Editing a minibinder against a winged helix-turn-helix protein

The target is a winged helix-turn-helix domain-containing protein from Hyphomicrobiales.

Target sequence: MKADNDNSPLYLSEEAIAQRVLGTRAKARWTAIAAVWEREGLPRIDPVIGYRYWPAVRSFLDRRHGLHQTHLPSAADGLENWN

Starting binder: GIVTVTITEDGTTITYTGTTKNGNIIARVVYDGGKVTLYVSDDDDDDDDDDDDIVKITFDDVDDAFDVFKNASDDSEVIRFFAEAIEEIRRRAA

Co-folded model of the target and the binder:
Amino acid sequence: MKADNDNSPLYLSEEAIAQRVLGTRAKARWTAIAAVWEREGLPRIDPVIGYRYWPAVRSFLDRRHGLHQTHLPSAADGLENWN
Amino acid sequence: GIVTVTITEDGTTITYTGTTKNGNIIARVVYDGGKVTLYVSDDDDDDDDDDDDIVKITFDDVDDAFDVFKNASDDSEVIRFFAEAIEEIRRRAA
């Protein structure tokens, strides 16, 4: 089992994305969905690398489903001031 | 990939069916009543999926459906199957 941090590439094949999104290595359903979602802003396959940039795909998915994930400032000691 | 395409055309319904080398149907385009409905499934592995893991996508306009798949960045055989089938439907319905 590979750790996501060390050997996980940033650009993923359609099969790898299908595994993360739909839970299956088979990619036919994902590719149909992705074609539709490209019209709505899903990051396209990079024409040089031939894969999609996964962090951008993940951001698209988060926004589409109402998750406003931004980097929160780190608190040094766990206290958070909302000025 | 898709290795066999079957076309059924009777009455007002046109159906294109794409079948994998394993003999499983993974893609289908149905044109009926001016609408295009796509069905796509994955069945490339052991059959633990005992229910219909099918994605259904419906377009109210054949031109919109064509534009989606014509402009897709993926060029896999499923995408080509959809684009070609919808293009032929579009020409016949025009």

Every structure and outcome here is a computer prediction, with nothing measured in a lab.

Q: The starting binder is the template, the best design so far. Its Ile54 grazes target Arg29, Phe69 rests on target Ala35, and Asp74 lies against target Thr31 and Ile45, near the like-charged Glu14. What do I54M, F69V and D74E do?

A: Predicted binding is about unchanged, so the template stays. Met54 and Val69 make no lasting contact, while Glu74, still near target Glu14, adds a salt bridge to target Lys27 and a hydrogen bond to Thr31. Gains and losses may cancel.

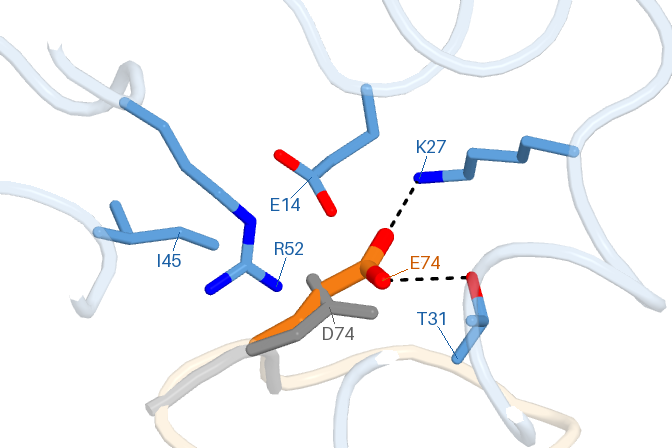
D74E beside target Glu14, Lys27, Thr31 and Ile45, with the old side chain gray, the new orange and target residues blue. In every panel, a dashed line is a polar contact in that particular model; some don't hold up in repeat predictions, and the text doesn't count them.

Q: The binder's loop residue Asp42 hydrogen-bonds to the backbone of target Lys27 and Ala28, and its Asp53 brushes target Arg29. How does a mutant with D42E, D53L and F69Y fare?

A: It is predicted to diminish binding greatly. No reliable bound arrangement emerges to explain why, though glutamate may be too long for position 42.

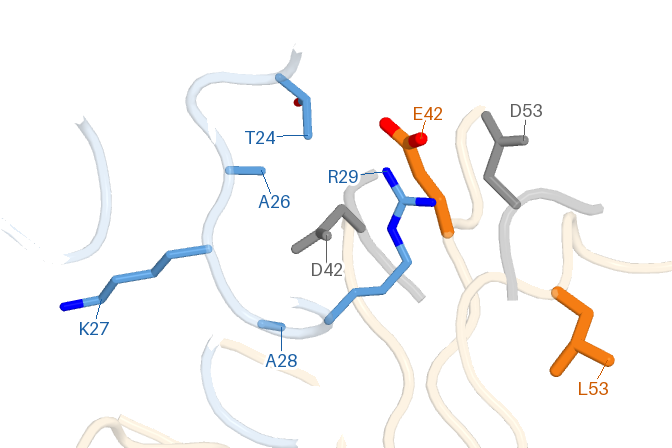
D42E and D53L overlaid on the template's pose, near target Lys27, Ala28 and Arg29.

Q: In binder helix 1, Asp67 forms a salt bridge with target Arg39, and the Asn71 backbone hydrogen-bonds to target Arg44. What if D67E and N71Q accompany D42F?

A: Predicted binding is sharply diminished, and the binder's placement becomes uncertain. The helix edits are conservative, so suspicion falls on Phe42, whose bulky ring cannot replace aspartate's hydrogen bonds.

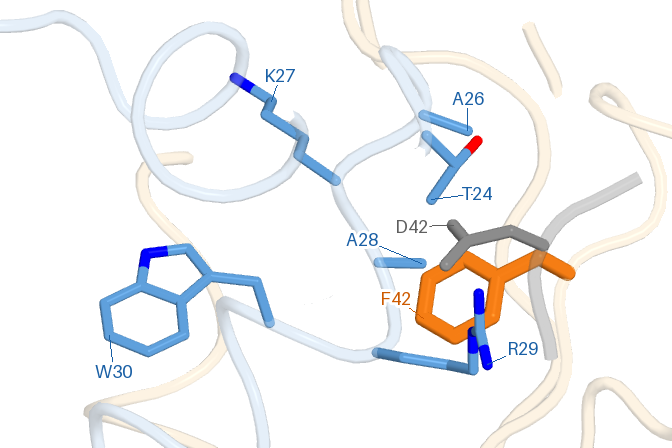
D42F overlaid on the template's pose, near target Lys27, Ala28 and Arg29.

Q: Binder Ser73, in a loop, hydrogen-bonds to target Glu38 and the Ile45 backbone while nestling against Arg44 and Ile45. Binder Ser41 skims target Ala28 and Arg29. What comes of S41Q, N71D and S73I?

A: These edits are predicted to diminish binding severely, leaving no dependable complex. Losing the Ser73 hydroxyl is a plausible cause, though the other edits may contribute.

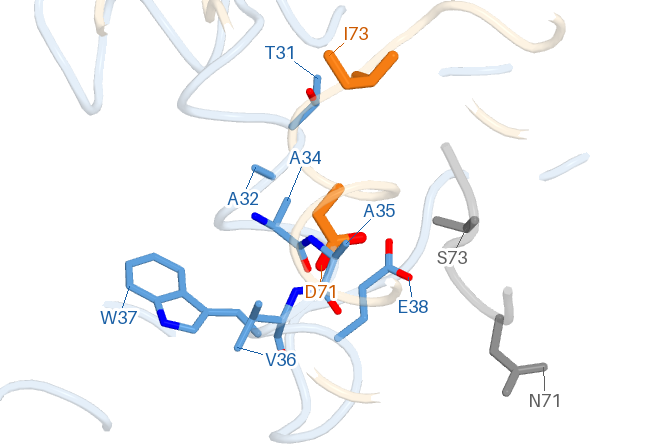
S73I and N71D overlaid on the template's pose, near target Ala35 and Glu38.

Q: Val40, on binder strand 4, leans on target Ala28 and Arg29, and binder Ala72 meets target Ala35. What happens with V40A, D53T and A72I?

A: Binding is predicted to diminish greatly, and the new contacts cannot be trusted. Ala40 may leave a gap, or branched Ile72 may crowd the target helix.

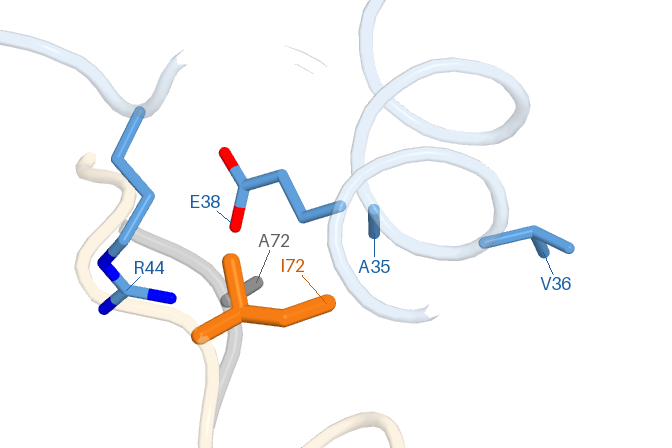
A72I overlaid on the template's pose, near target Ala35, Glu38 and Arg44.

Q: Val68, in binder helix 1, sits against target Ala35, Val36 and Arg39. How does V68Y fare alongside S73V?

A: The pair is predicted to diminish binding steeply, with no convincing placement. Tyrosine may overfill the site at 68, and Val73 has no hydroxyl to offer target Glu38.

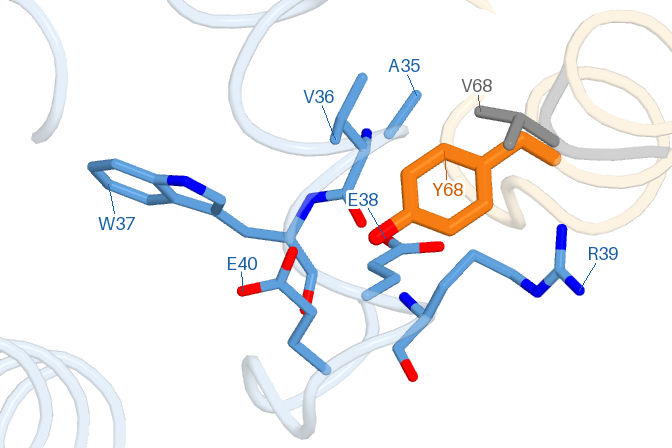
V68Y overlaid on the template's pose, near target Ala35, Val36 and Arg39.

Q: Phe59, on binder strand 5, only just reaches target Val36, as binder Asp53 does target Arg29. What if S73V comes with D53W and F59V?

A: Predicted binding is again greatly diminished, and the complex is uncertain. The shared S73V edit points to serine's lost hydrogen bonds, although shrinking Phe59 could also disturb the binder's fold.

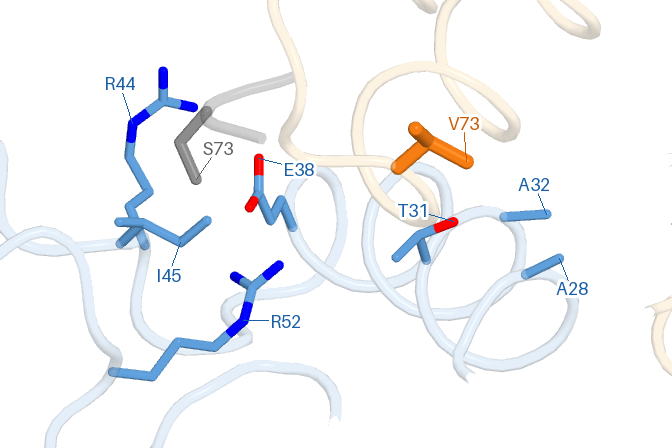
S73V overlaid on the template's pose, near target Glu38, Arg44 and Ile45.

Q: The binder's loop residue Asp45 has no regular target partner, while its Phe69 covers target Ala35. What do D45E and F69D do?

A: They are predicted to diminish binding heavily. No reliable structure results, but burying Asp69's charge against a nonpolar patch would probably be costly.

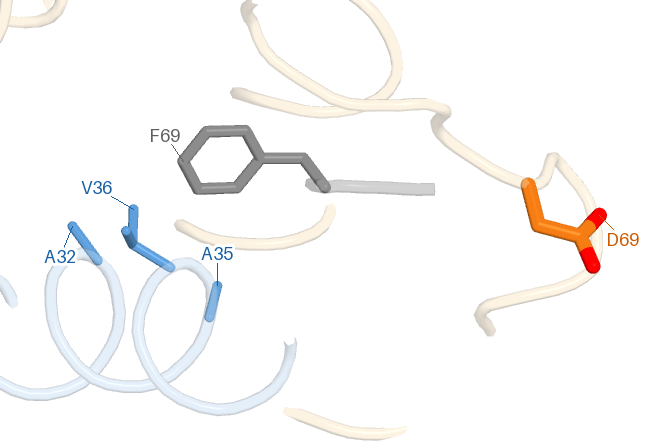
F69D overlaid on the template's pose, near target Ala32, Ala35 and Val36.

Q: Binder Asp74 holds a negative charge close to target Glu14, whereas binder Asp45 and Ile54 have little or no target contact. What follows from D45W, I54N and D74N?

A: Predicted binding holds about level, and the edits are not kept. Asn74 hydrogen-bonds to target Glu14 and still meets Thr31 and Ile45, while the other new side chains stay peripheral. The charge repulsion seems to have cost little.

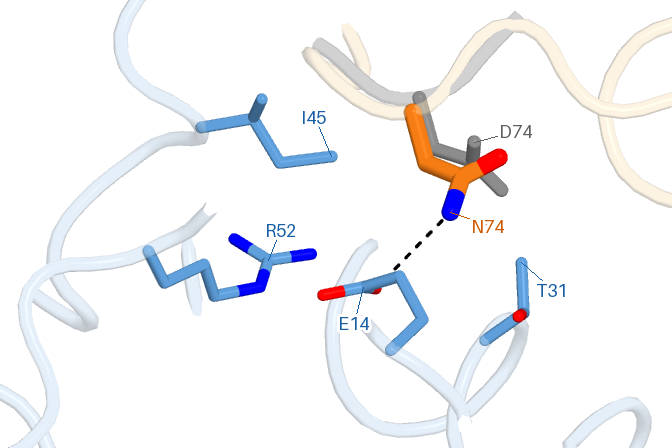
D74N near target Glu14, Thr31 and Ile45, with the old binder overlaid on the new pose.

Q: What about V68I with S73K, enlarging the binder residues that face target Val36 and Glu38, respectively?

A: This mutant is predicted to diminish binding greatly and cannot be placed with confidence. Lysine might seem a natural partner for glutamate, but it probably cannot reproduce serine's close fit.

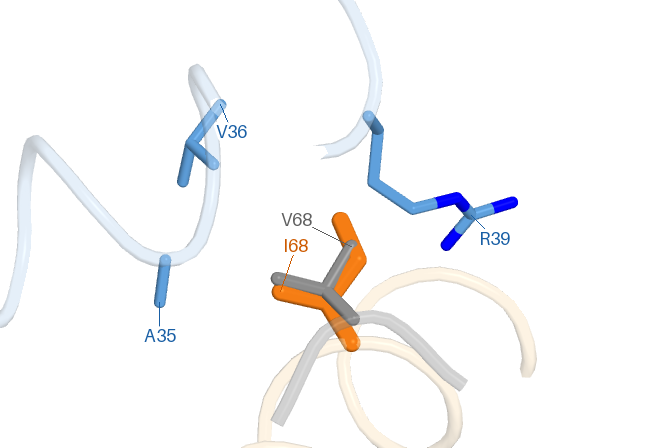
V68I beside target Ala35, Val36 and Arg39.

Q: Binder neighbours Ala72 and Ser73 touch target Ala35 and Glu38, respectively. How do A72L and S73G fare?

A: Binding is predicted to diminish sharply, with no trustworthy complex. Glycine removes the hydroxyl and loosens the loop, while leucine adds bulk, and either could be responsible.

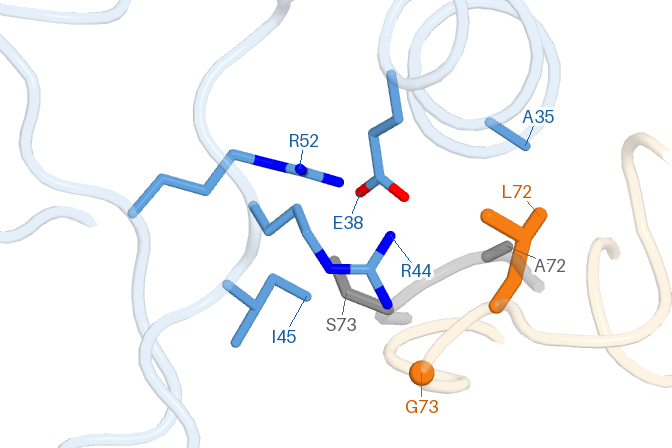
S73G and A72L overlaid on the template's pose, near target Ala35, Glu38 and Ile45.

Q: Binder Val68 and Phe69 both press on the target helix around Ala35 without hydrogen-bonding to it. What do V68T and F69Y do?

A: Together they are predicted to boost binding, and this mutant becomes the template. Thr68 keeps valine's contacts and hydrogen-bonds to target Arg39. Tyr69 lies on target Ala32 and Ala35 and hydrogen-bonds to the Ala32 backbone, while binder Val40 also reaches that alanine. Adding hydroxyls with little change in shape probably helps, though neither edit can be credited alone.

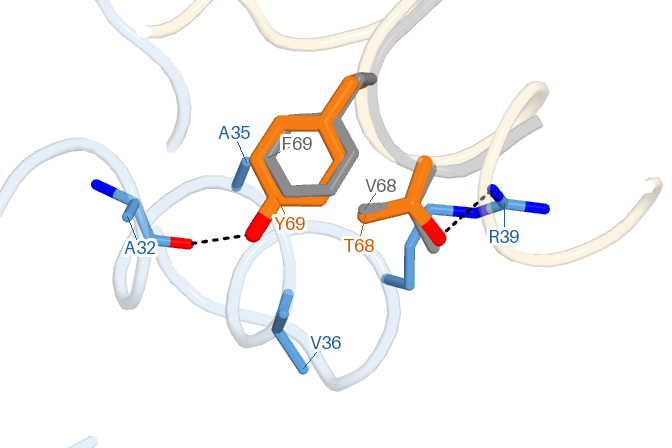
V68T and F69Y beside target Ala32, Ala35, Val36 and Arg39.

Q: With binder Thr68 now bonded to target Arg39, and binder Ser41 still skimming target Ala28 and Arg29, what do S41D and T68D bring?

A: Predicted binding is greatly diminished. Asp68 forms a salt bridge with target Arg39 but leaves Ala35, binder Asp41 finds no stable partner, and binder Val40 loses target Ala32. A charge pair may not repay the lost nonpolar packing.

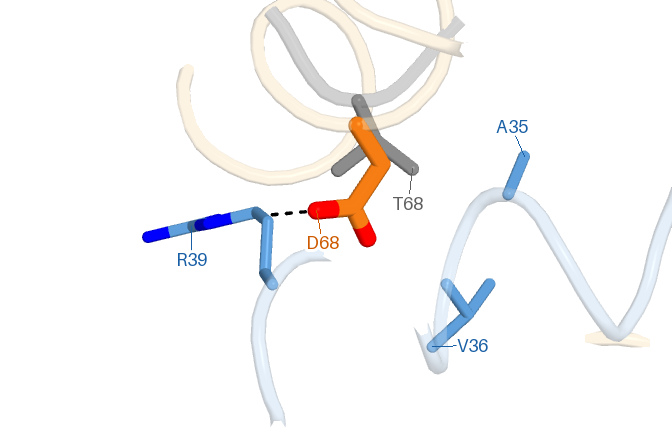
T68D beside target Ala35, Val36 and Arg39.

Q: Binder Asp45, Ser76 and Phe82 lightly touch target Arg25, Thr31 and Ala32, respectively. What is the effect of D45A, S76I and F82W?

A: The trio is predicted to diminish binding severely, giving no credible placement. Such faint contacts do not explain this, though the larger Ile76 or Trp82 might cause crowding.

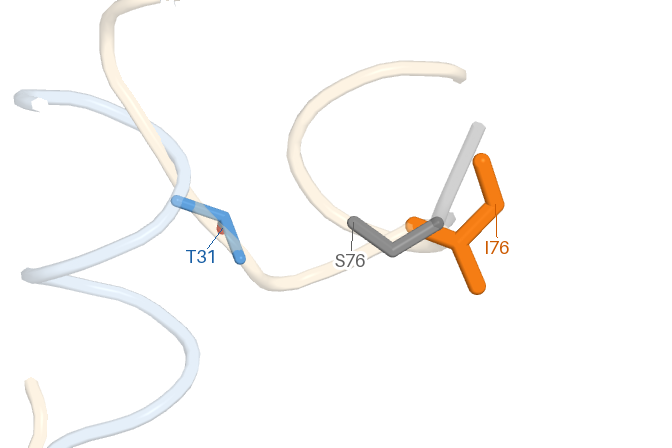
S76I overlaid on the template's pose, near target Thr31.

Q: Binder Asp42 now hydrogen-bonds to the target backbone from Lys27 to Arg29 and forms a salt bridge with Arg29. In binder helix 2, Val78 grazes target Ala28 and Ala93 has no target partner. What do D42N, V78I and A93V do?

A: They are predicted to boost binding, and all three enter the template. Asn42 gives up those backbone bonds but touches target Arg25 and hydrogen-bonds to Arg29. Binder Ile78 and Ile26 settle on target Ala28, and binder Asp43 pairs backbone to backbone with target Arg25. Val93 makes no lasting contact. A rearranged loop and fuller packing may share the credit.

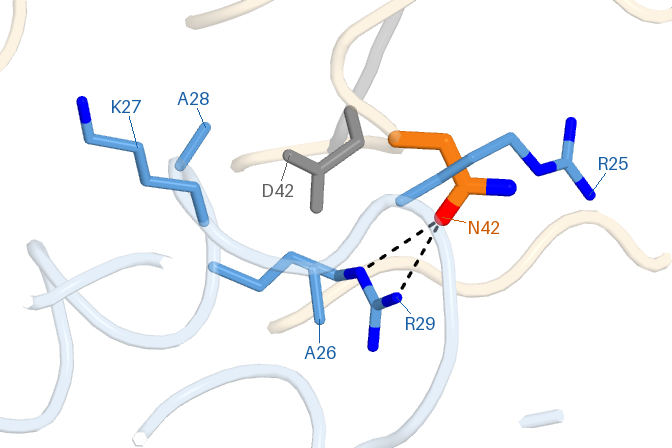
D42N beside target Arg25 through Arg29.

Q: Binder Asp45 now has a salt bridge to target Arg25, while Ile86, in binder helix 2, has no regular target contact. How do D45E and I86D fare?

A: Binding is predicted to diminish greatly, and the complex becomes uncertain. Since Glu45 keeps its charge, the likelier cause is Asp86 unsettling the binder's own hydrophobic packing.

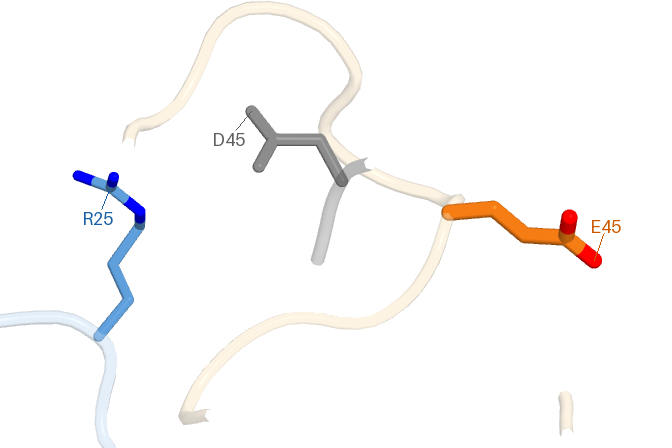
D45E beside target Arg25.

Q: Asp10, on binder strand 1, lies outside the interface, and binder Ser41 brushes target Ala28 and Arg29. What happens with D10T and S41T?

A: This pair is predicted to diminish binding. Thr41 touches as lightly as serine did, but binder Ile26 loses target Ala28 and binder Asp43 loses target Arg25. Branching at 41 may shift the loop.

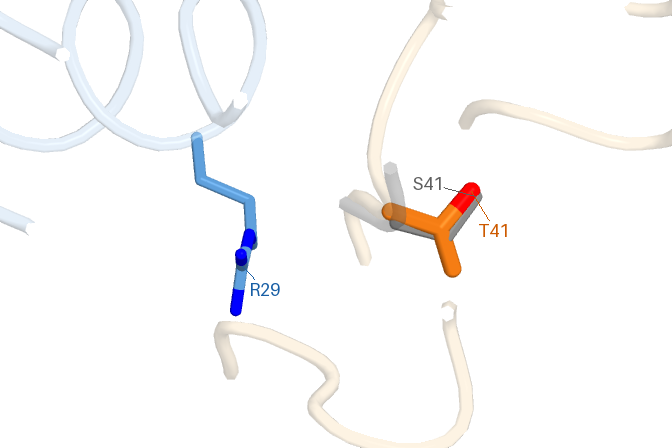
S41T beside target Arg29.

Q: Ile54 and Lys56, on binder strand 5, lack lasting target contacts, while binder Ser73 still bonds to target Glu38 and Ile45. What do I54V, K56Q and S73H do?

A: They are predicted to diminish binding drastically. His73 touches only target Arg44, and binder Ile26, Asn71 and Ala72 lose their holds on target Ala28, Arg44 and Ala35, respectively. The ring probably pushes the loop away.

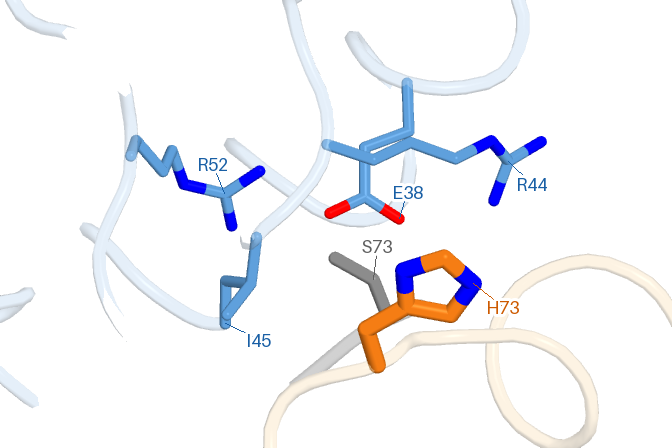
S73H beside target Glu38, Arg44 and Ile45.

Q: In the binder's loops, Asp44 rests on target Arg25 and Ala72 on target Ala35. What comes of D44G and A72S?

A: Predicted binding hardly moves, so the template stays. Ser72 still meets target Ala35, probably because it remains small. Gly44 loses target Arg25, but binder Asp46 takes up that contact, which may compensate.

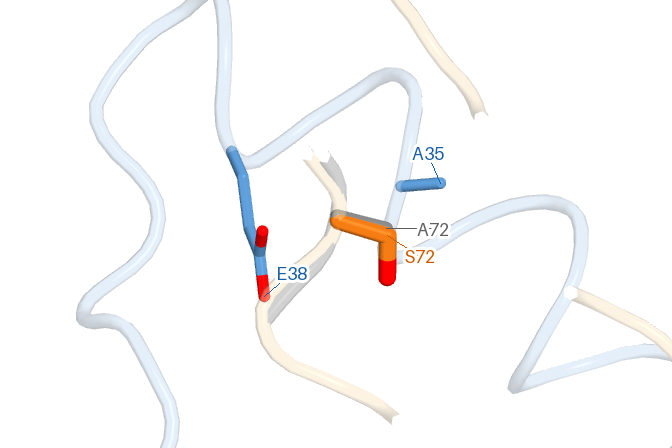
A72S beside target Ala35 and Glu38.

The best design overall carries D42N, V68T, F69Y, V78I and A93V, which together are predicted to boost binding over the start, with a confidently modelled interface.

Final binder: GIVTVTITEDGTTITYTGTTKNGNIIARVVYDGGKVTLYVSNDDDDDDDDDDDIVKITFDDVDDAFDTYKNASDDSEIIRFFAEAIEEIRRRVA

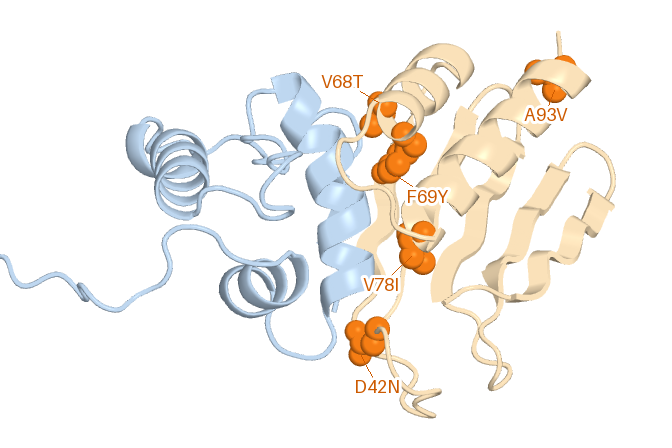
The final complex, with the target pale blue, the binder pale orange and side chains that differ from the start as orange spheres.

The predictions favor a binder that covers the target's nonpolar helix face, from Ala28 to Val36, with well-fitted side chains such as Val40, Val55, Ile57 and Ile78. They favor binder Thr68 and Tyr69 together, which keep that packing and add hydrogen bonds to target Arg39 and the Ala32 backbone. They also favor a small residue at binder position 72 and serine at 73, facing target Glu38 and Ile45. Every mutant replacing that serine fares far worse, though each carries other edits too. Near target Arg25 and Arg29, the preferred binder loop has Asn42 followed by acidic residues, while binder position 74 tolerates Asp, Glu or Asn.

Judging from combined edits, the predictions disfavor longer side chains at binder position 42, bulk at 72, aspartate at 68, 69 or 86, and replacing Ser41. They suggest that a new salt bridge is not worth giving up a close fit.